# Design review: a minibinder against an HpcH/HpaI aldolase domain protein

Target, an HpcH/HpaI aldolase/citrate lyase domain-containing protein from Triparma (possibly one domain of it): MNTPSLVRQPYSTENYQRIMDAGATNVLCPMVSTAEDARAVVAASKFPPLGTRGCAGGPWNEFGTGPDAFAVSKTNDQVTVGVQIETLEGVENAREIASTPGVDWVFLGPVDLAVAMGKIETSEGWRHPEVRSVIANVGRIVRDEGKNVGTLITGPDDLENFDGFNVNVCLGSQLLKLGSDSFLASVKDP

Starting minibinder, 66 residues: PVSLLDLSEDARRRVFRSVMRLVADNGITTDDYIVILFVEEDDEGISVLVSVQAPDGRVYRARVRQ

Here is the predicted structure of the unmutated complex.
């Protein structure tokens, strides 16, 4: 069952090995700016031949005792690899990043992108129309390469602005606000 | 490409109720959890795989079909 879960960690081979061995089935690597960065994340997250992850006992395989304890190809199929594009270089390289074998999805982080674009201190901040346009354009590129794409969803207008985004990342406080507004409209049907 | 907007309003409301149920059933008492809504389409139609990640890192999941 390939359900995305956000384990956001700076890249290092040792750190990703430890996280994956502890049982993470989805990783999201911040600050991916090049295809080389993307290949390194994949390499750290997958067993050969897809990557260079070492095979050891741990929670991921019930310390070597589970029925599929050494099913490395099955484990590779269950692990999803996500990368964040949040730098101007990453935006420029979006197609190369998205097309990298082993990358399963791309996250467009609006706050860090707004900082990189010099828009965070405007009145619109990270919701600046230019930032949102870049996110939508990169999202189209990612989908064109056959990959899943997501961004932060903080309200209903984000759903309309990011058509085709099939991964929606929400903060609990913001989702509760969105749900409350929708709940008022639906209270008549328990 | 499929997104949350391809669901009916009723299905979107059921997604939000599923999130609330996962939060309540698993004792998440603060609002600093993270929700991931993965919208998929297969030969049975559109579904959303709902994941709630608690502040302690545990993840709870449910699937909502249109």
């Amino acid at each position: 069952m390939n359900t995305p879960s956000l384990v956001r960690q700076p890249y290092s081979t040792e750190n990703y090995q430890r996280i994956m061995d502890a049982g993470a089935t989805n990783v999201l690597c911040p600050m991916v700016s090049t295809a080389e960065d993307a290949r390194a994340v994949v390499a750290a997250s997958k067993f050969p031949p897809l990557g260079t992850r070492g095979c050891a006992g741990g929670p991921w395989n019930e310390f070597g005792t589970g029925p599929d304890a050494f099913a490395v190809s099955k484990t590779n199929d269950q692990v999803t690899v996500g990368v964040q594009i949040e730098t101007l270089e990453g935006v420029e390289n979006a197609r190369e990043i998205a097309s990298t074998p082993g990358v399963d999805w791309v996250f467009l982080g609006p706050v860090d992108l707004a900082v990189a674009m010099g828009k965070i201190e405007t009145s619109e901040g990270w919701r600046h129309p230019e930032v949102r346009s870049v996110i939508a354009n990169v999202g189209r590129i990612v989908r064109d390469e056959g990959k899943n794409v997501g961004t932060l969803i903080t309200g209903p207008d984000d759903l309309e602005n990011f058509d085709g985004f099939n991964v929606n990342v929400c903060l609990g406080s913001q989702l509760l606000k969105l749900g409350s507004d929708s709940f008022l409209a639906s209270v008549k049907d328990p | 490409p499929v997104s949350l907007l391809d669901l009916s309003e009723d299905a979107r409301r059921r997604v939000f109720r599923s999130v609330m149920r996962l939060v309540a059933d698993n004792g998440i008492t603060t609002d600093d959890y993270i929700v991931i809504l993965f919208v998929e389409e297969d030969d049975e139609g559109i579904s959303v795989l709902v994941s709630v990640q608690a502040p302690d890192g545990r993840v709870y999941r449910a699937r909502v079909r249109q």

The site centres on an exposed target strand. The binder's first strand pairs with it, backbone to backbone: binder Y33, V35, L37 and V39 hydrogen-bond to target G172, C170, N168 and N166, respectively, and binder D31 extends the series to target S173. On one flank, the binder's N-terminal loop lies against target R143, L159 and E160. On the other, its second and third strands meet target T3, S5 and L6.

All structures and binding outcomes here are computational estimates, and none has been measured. Each round makes substitutions in the parent, the best design up to that point.

## 1. S3G+Q66N

With S3G+Q66N, the binder's hold on the target is predicted to tighten, and the pair enters the parent. Binder S3, in the N-terminal loop, grazes target D163, G164 and F165, while glycine grazes only F165. The binder's last residue, 66, has no lasting contact in either form. Glycine may let the loop settle more comfortably, but neither substitution is tested alone.

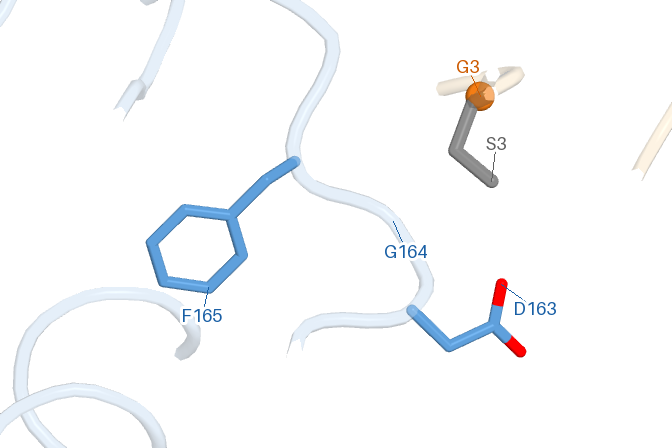
S3G near target D163, G164 and F165, with the old side chain gray, the new one orange and target residues blue. These views use one predicted model apiece and draw its polar contacts as dashes; the text follows the consensus of the predictions, so the two can differ.

## 2. Y33M+S51Q

In this binder, Y33M+S51Q reduces predicted binding. Methionine keeps the first strand's backbone bond to target G172 but lacks the tyrosine's contact with target L175. In the second strand, glutamine gives up the serine's faint contact with target T3 and P4. Binder M20 gains target L176, but binder D31 lets go of target S173 and binder V35 no longer rests against target C170. The ring may steady this end of the pairing, though either substitution could be responsible.

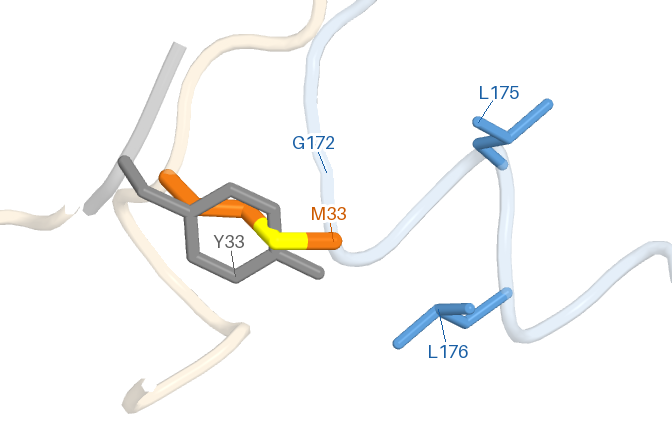
Y33M beside target G172, L175 and L176.

## 3. R58H

The R58H variant brings no predicted gain or loss, so the parent stands. Neither side chain at this third-strand position engages the target consistently. Neighbouring binder V59 loses its contact with target S5 at no evident cost.

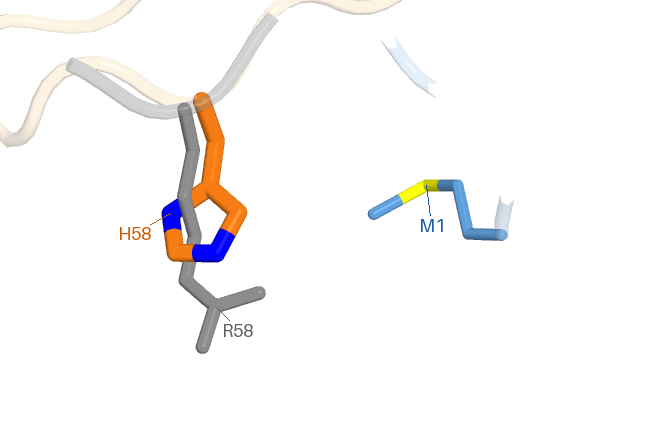
R58H with target M1.

## 4. P1G

P1G is expected to bind about as well as the parent and is not adopted. The binder's first residue goes from resting against target R143 to merely brushing it, which suggests that the proline ring contributes little.

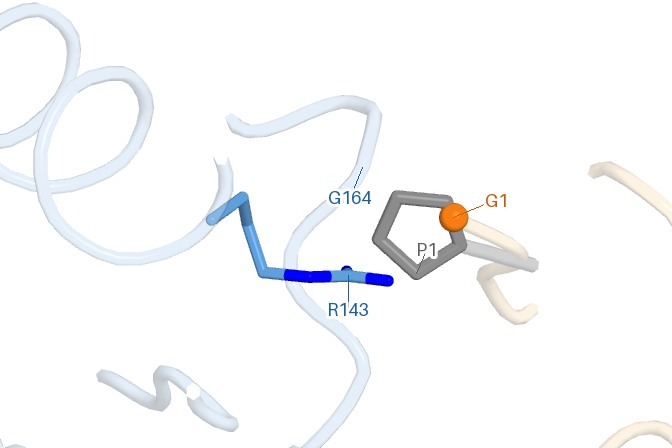
P1G near target R143 and G164.

## 5. F16H

With F16H in place, the predicted hold stays about the same, and the parent keeps F16. From the binder's helix, phenylalanine lies against target L175 and S180. Histidine contacts target S180 and D181 and hydrogen-bonds to the S180 backbone. The new polar interaction may simply offset the lost hydrophobic one.

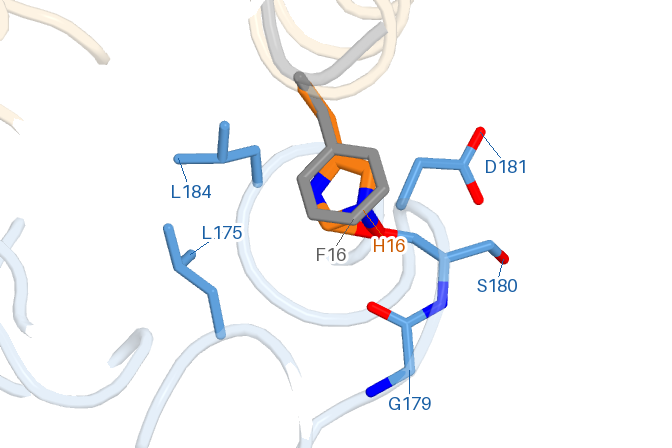
F16H among target L175, G179, S180, D181 and L184.

## 6. G3F

G3F sharply reduces predicted binding. Binder G3 only skims target F165, and with phenylalanine there the complex cannot be modelled reliably. No new contacts can be read, but the loop may lack room for a ring or depend on glycine's backbone freedom.

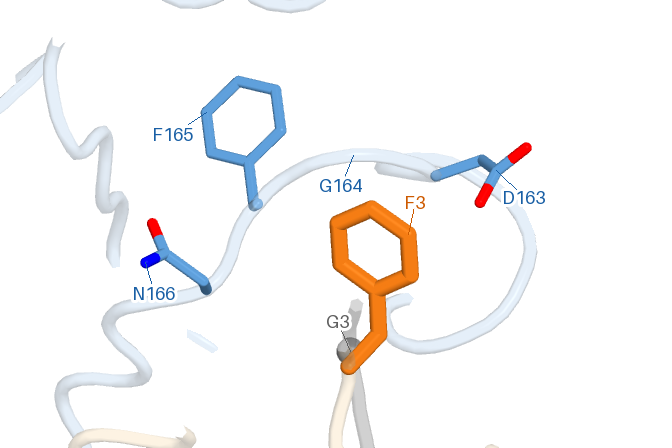
G3F beside target D163, G164, F165 and N166.

## 7. E9P

The E9P variant is predicted to be level with the parent and is left aside. Neither residue at this position in the binder's helix keeps a target contact. Binder Q53 loses its hydrogen bond to the target L6 backbone and binder V59 leaves target S5, so both contacts appear dispensable.

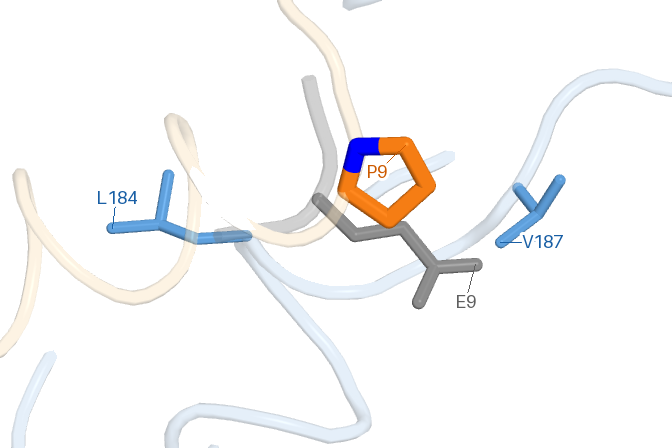
E9P with target L184 and V187.

## 8. L5V+L37P

L5V+L37P is expected to bind far worse than the parent, and it yields no dependable bound structure. In the parent, binder L5 lies against target L159 and E160, and the backbone of binder L37 hydrogen-bonds to target N168. Proline lacks an amide hydrogen and fits poorly within a paired strand, making it the likelier cause. The shorter valine at position 5 may also contribute.

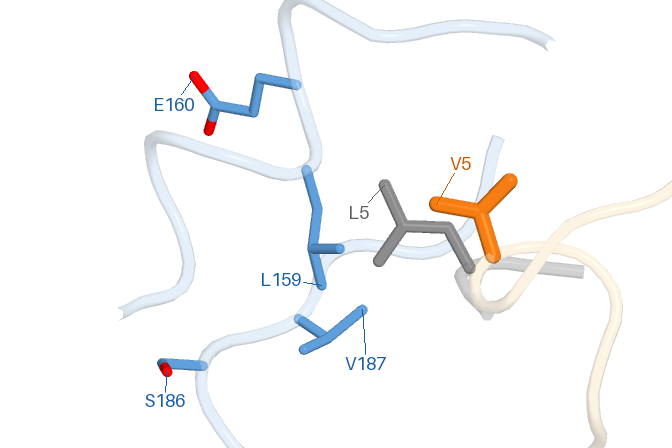
L5V with target L159, E160, S186 and V187.

## 9. G3I

Given G3I, the binder's hold is predicted to loosen greatly. Isoleucine brushes target G164 rather than F165, and the binder moves on the target. Binder L4 loses target L159 and N168, and binder L5 loses target E160. As with phenylalanine, bulk at position 3 seems incompatible with seating the loop, and here its neighbours pay the price.

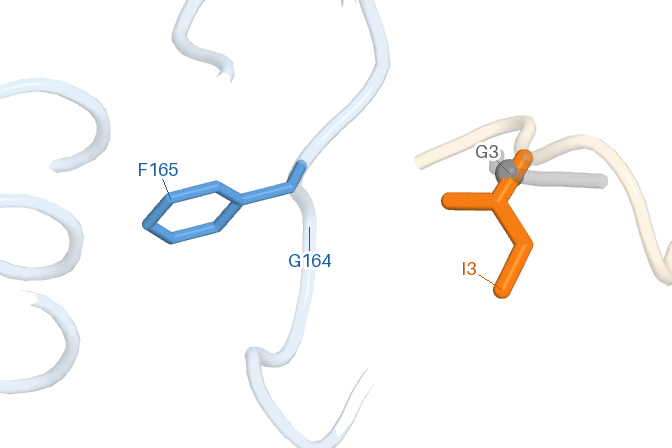
G3I next to target G164 and F165.

## 10. S51T

In this binder, S51T leaves predicted binding essentially unchanged and is not carried forward. The second strand's light contact with target T3 and P4 disappears, as does the contact between binder I36 and target L6. Neither seems to bear much load.

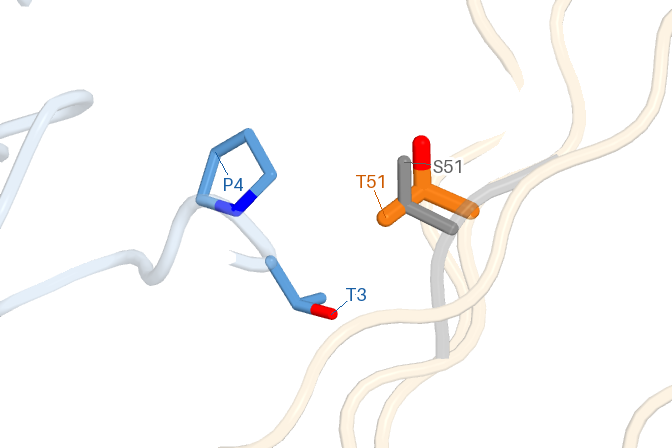
S51T near target T3 and P4.

## 11. L4P

The L4P variant is one to drop, with weaker predicted binding. Proline still meets target L159 but exchanges N168 for F165, and the binder repositions. Binder R12 reaches target L159, and binder F16 reaches target G155 and P156. However, binder L5 loses target L159, and binder L37 loses a hydrogen bond to target N168. Leucine's size and unconstrained backbone probably suit this loop better.

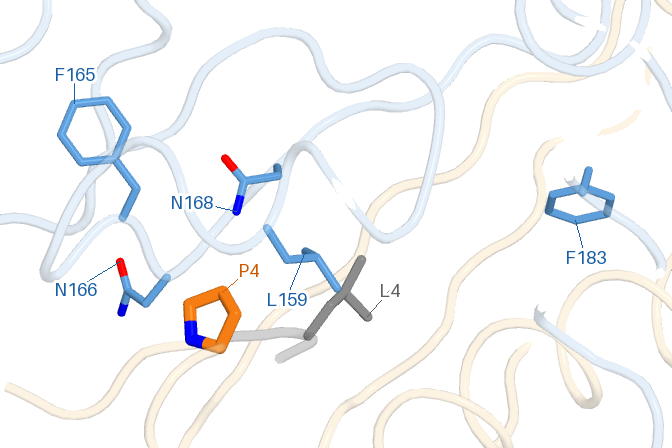
L4P among target L159, F165, N166, N168 and F183.

## 12. Q53Y

Q53Y is predicted to bind better than the parent, and it is carried forward. Glutamine in the binder's second strand contacts target L6 and hydrogen-bonds to its backbone, whereas tyrosine only grazes target P4 and N26. The binder resettles, with I36 leaving target L6 and V59 leaving target S5. These contacts do not explain the gain, which may come from the new placement as a whole.

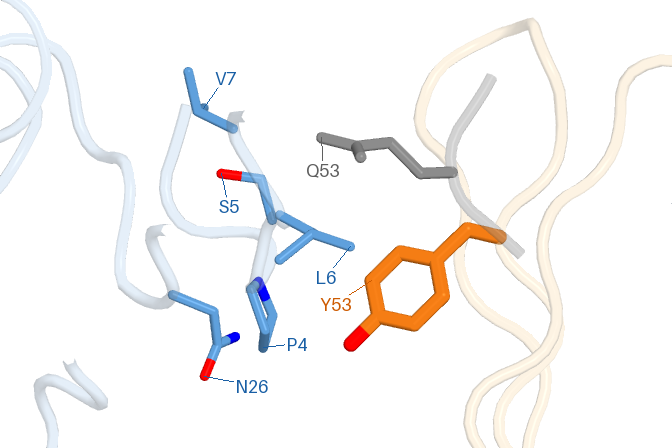
Q53Y near target P4, S5, L6, V7 and N26.

## 13. I36Y+L37V

With I36Y+L37V in the first strand, the hold is predicted to loosen greatly. Binder I36 lightly contacts target L6, W105 and V167 through V169, while tyrosine presses against W105 and V167. Valine at binder position 37 preserves the backbone bond to target N168. The contacts leave the loss unexplained: the ring may crowd the pairing, or the smaller valine may support the strand less well.

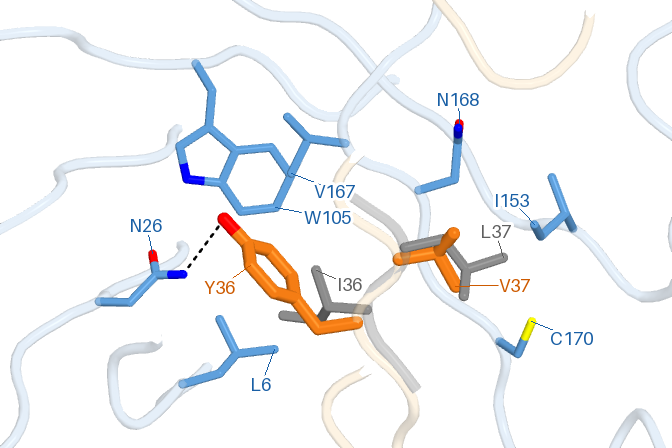
I36Y+L37V with target L6, N26, W105, I153, V167, N168 and C170.

## 14. G3S+Y53Q

G3S+Y53Q, which restores both starting residues, reduces predicted binding. Glycine lies lightly along target G164 through N166, while serine hydrogen-bonds to target D163. Glutamine loses the tyrosine's slight contact with target P4 and N26, and the binder changes position. The result agrees with rounds 1 and 12, although it cannot separate the two reversions.

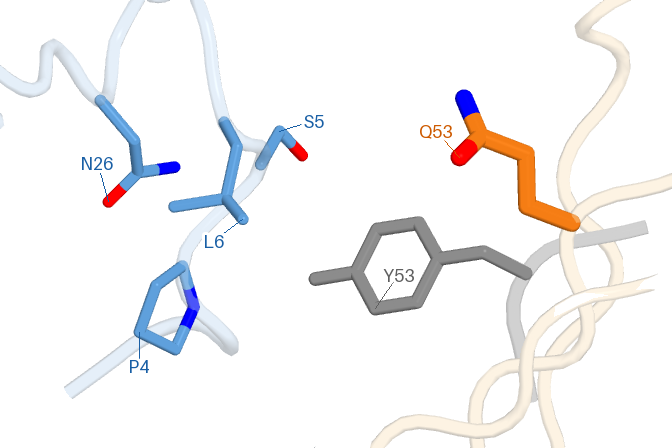
Y53Q near target P4, S5, L6 and N26.

## 15. V19K

The V19K variant is a drop, predicted to bind far worse. Binder V19, in the helix, only brushes target L175, yet lysine there leaves no trustworthy model of the complex. A long, charged side chain may be hard to accommodate near this hydrophobic surface, or it may disturb the binder's own core.

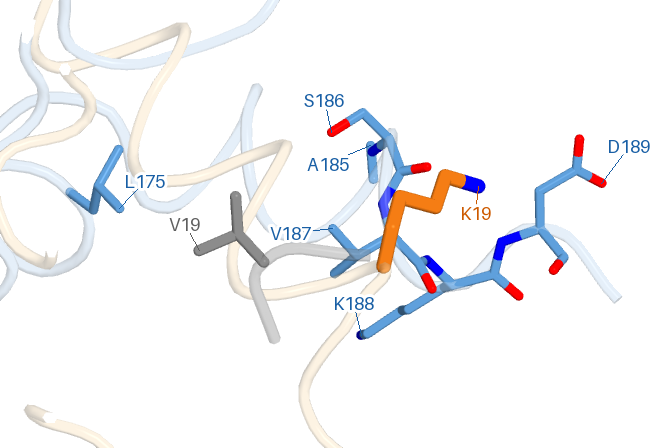
V19K laid onto the parent's pose, with target L175 and A185 through D189.

## 16. L4F+Y33N

L4F+Y33N is expected to bind worse than the parent. Phenylalanine keeps the leucine's contact with target L159 and its backbone bond to target F165, and adds target I153 and P156. Binder R12 gains a salt bridge to target D157, while binder F16 and V19 reach target T154 and C170, respectively.

Asparagine at binder position 33, however, trades the backbone bond to target G172 for hydrogen bonds to target S173, from which binder D31 detaches. Fraying at this end of the pairing may outweigh the added contacts, though the substitutions are not tested separately.

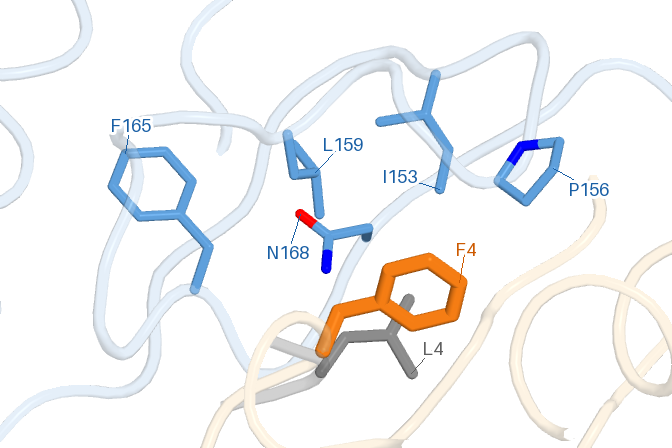
L4F among target I153, P156, L159, F165 and N168.

## 17. D6T

Provided D6T is present, the hold is predicted to tighten, and this variant becomes the parent. Neither residue at this loop position has a lasting target contact. The changes appear elsewhere: the backbone of binder V2 hydrogen-bonds to target R143, and binder F16 and R17 settle against target V187. The effect is presumably indirect, through loop shape or the removal of a negative charge from a segment facing acidic target residues.

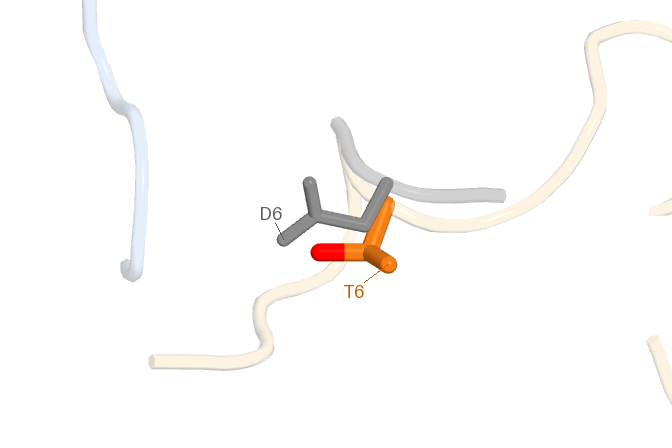
D6T, with no target residue close enough to be drawn.

## 18. Y33L

In this binder, Y33L sharply reduces predicted binding, so tyrosine stays. Leucine retains the backbone bond to target G172 but no longer nestles against that residue. Binder L5, V19 and M20 gain target F162, L175 and L176, respectively, while binder R13 loses target S186 and binder F16 and R17 lose target V187. This lone substitution shows that position 33 matters, and it agrees with rounds 2 and 16. A flat ring probably covers the target's glycine better than the smaller alternatives do.

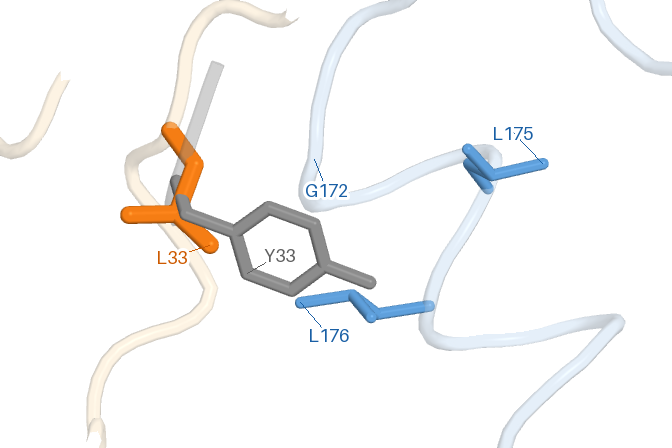
Y33L beside target G172, L175 and L176.

## The resulting design

The best design comes from round 17. It carries S3G+D6T+Q53Y+Q66N and, with a confidently modelled interface, is predicted to bind far better than the start.

Its sequence: PVGLLTLSEDARRRVFRSVMRLVADNGITTDDYIVILFVEEDDEGISVLVSVYAPDGRVYRARVRN

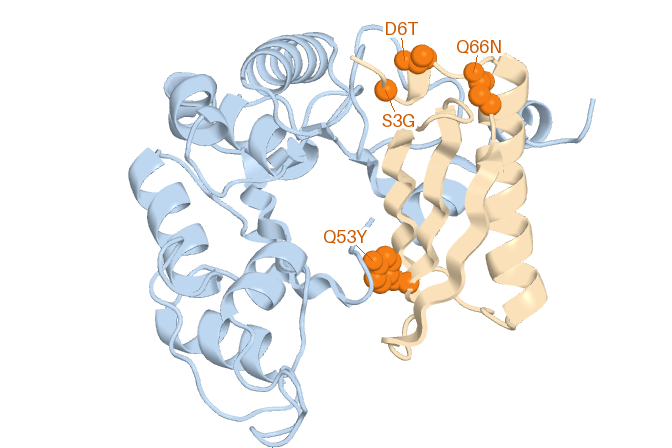
The final complex, with the target pale blue, the binder pale orange and side chains that differ from the start as orange spheres.

## What this target wants

The predictions favor a binder strand paired along target N166 through G172, with binder D31 continuing to target S173. Keep proline out of that strand. Tyrosine is preferred at binder position 33, and the safest choices further along are the existing hydrophobic residues I34, V35, I36, L37 and F38.

In the binder's N-terminal loop, the models favor glycine at 3, leucines at 4 and 5 against target L159, and threonine over aspartate at 6. Avoid bulk at 3 and proline at 4.

The binder's helix supplies a second surface, with F16 against target G155, P156, C170 and V187, and R13 and R17 along target S186, V187 and D189. Histidine at 16 is tolerated in an earlier parent, but lysine at 19 should be avoided. Tyrosine is favored over glutamine at binder position 53 and rests against target L6 in the final model.

The single substitutions tried at binder positions 1, 9, 51 and 58 make little predicted difference. Added contacts alone are a poor guide here, since several variants gain them and still fare worse as the strand pairing, loop or helix loses its seating.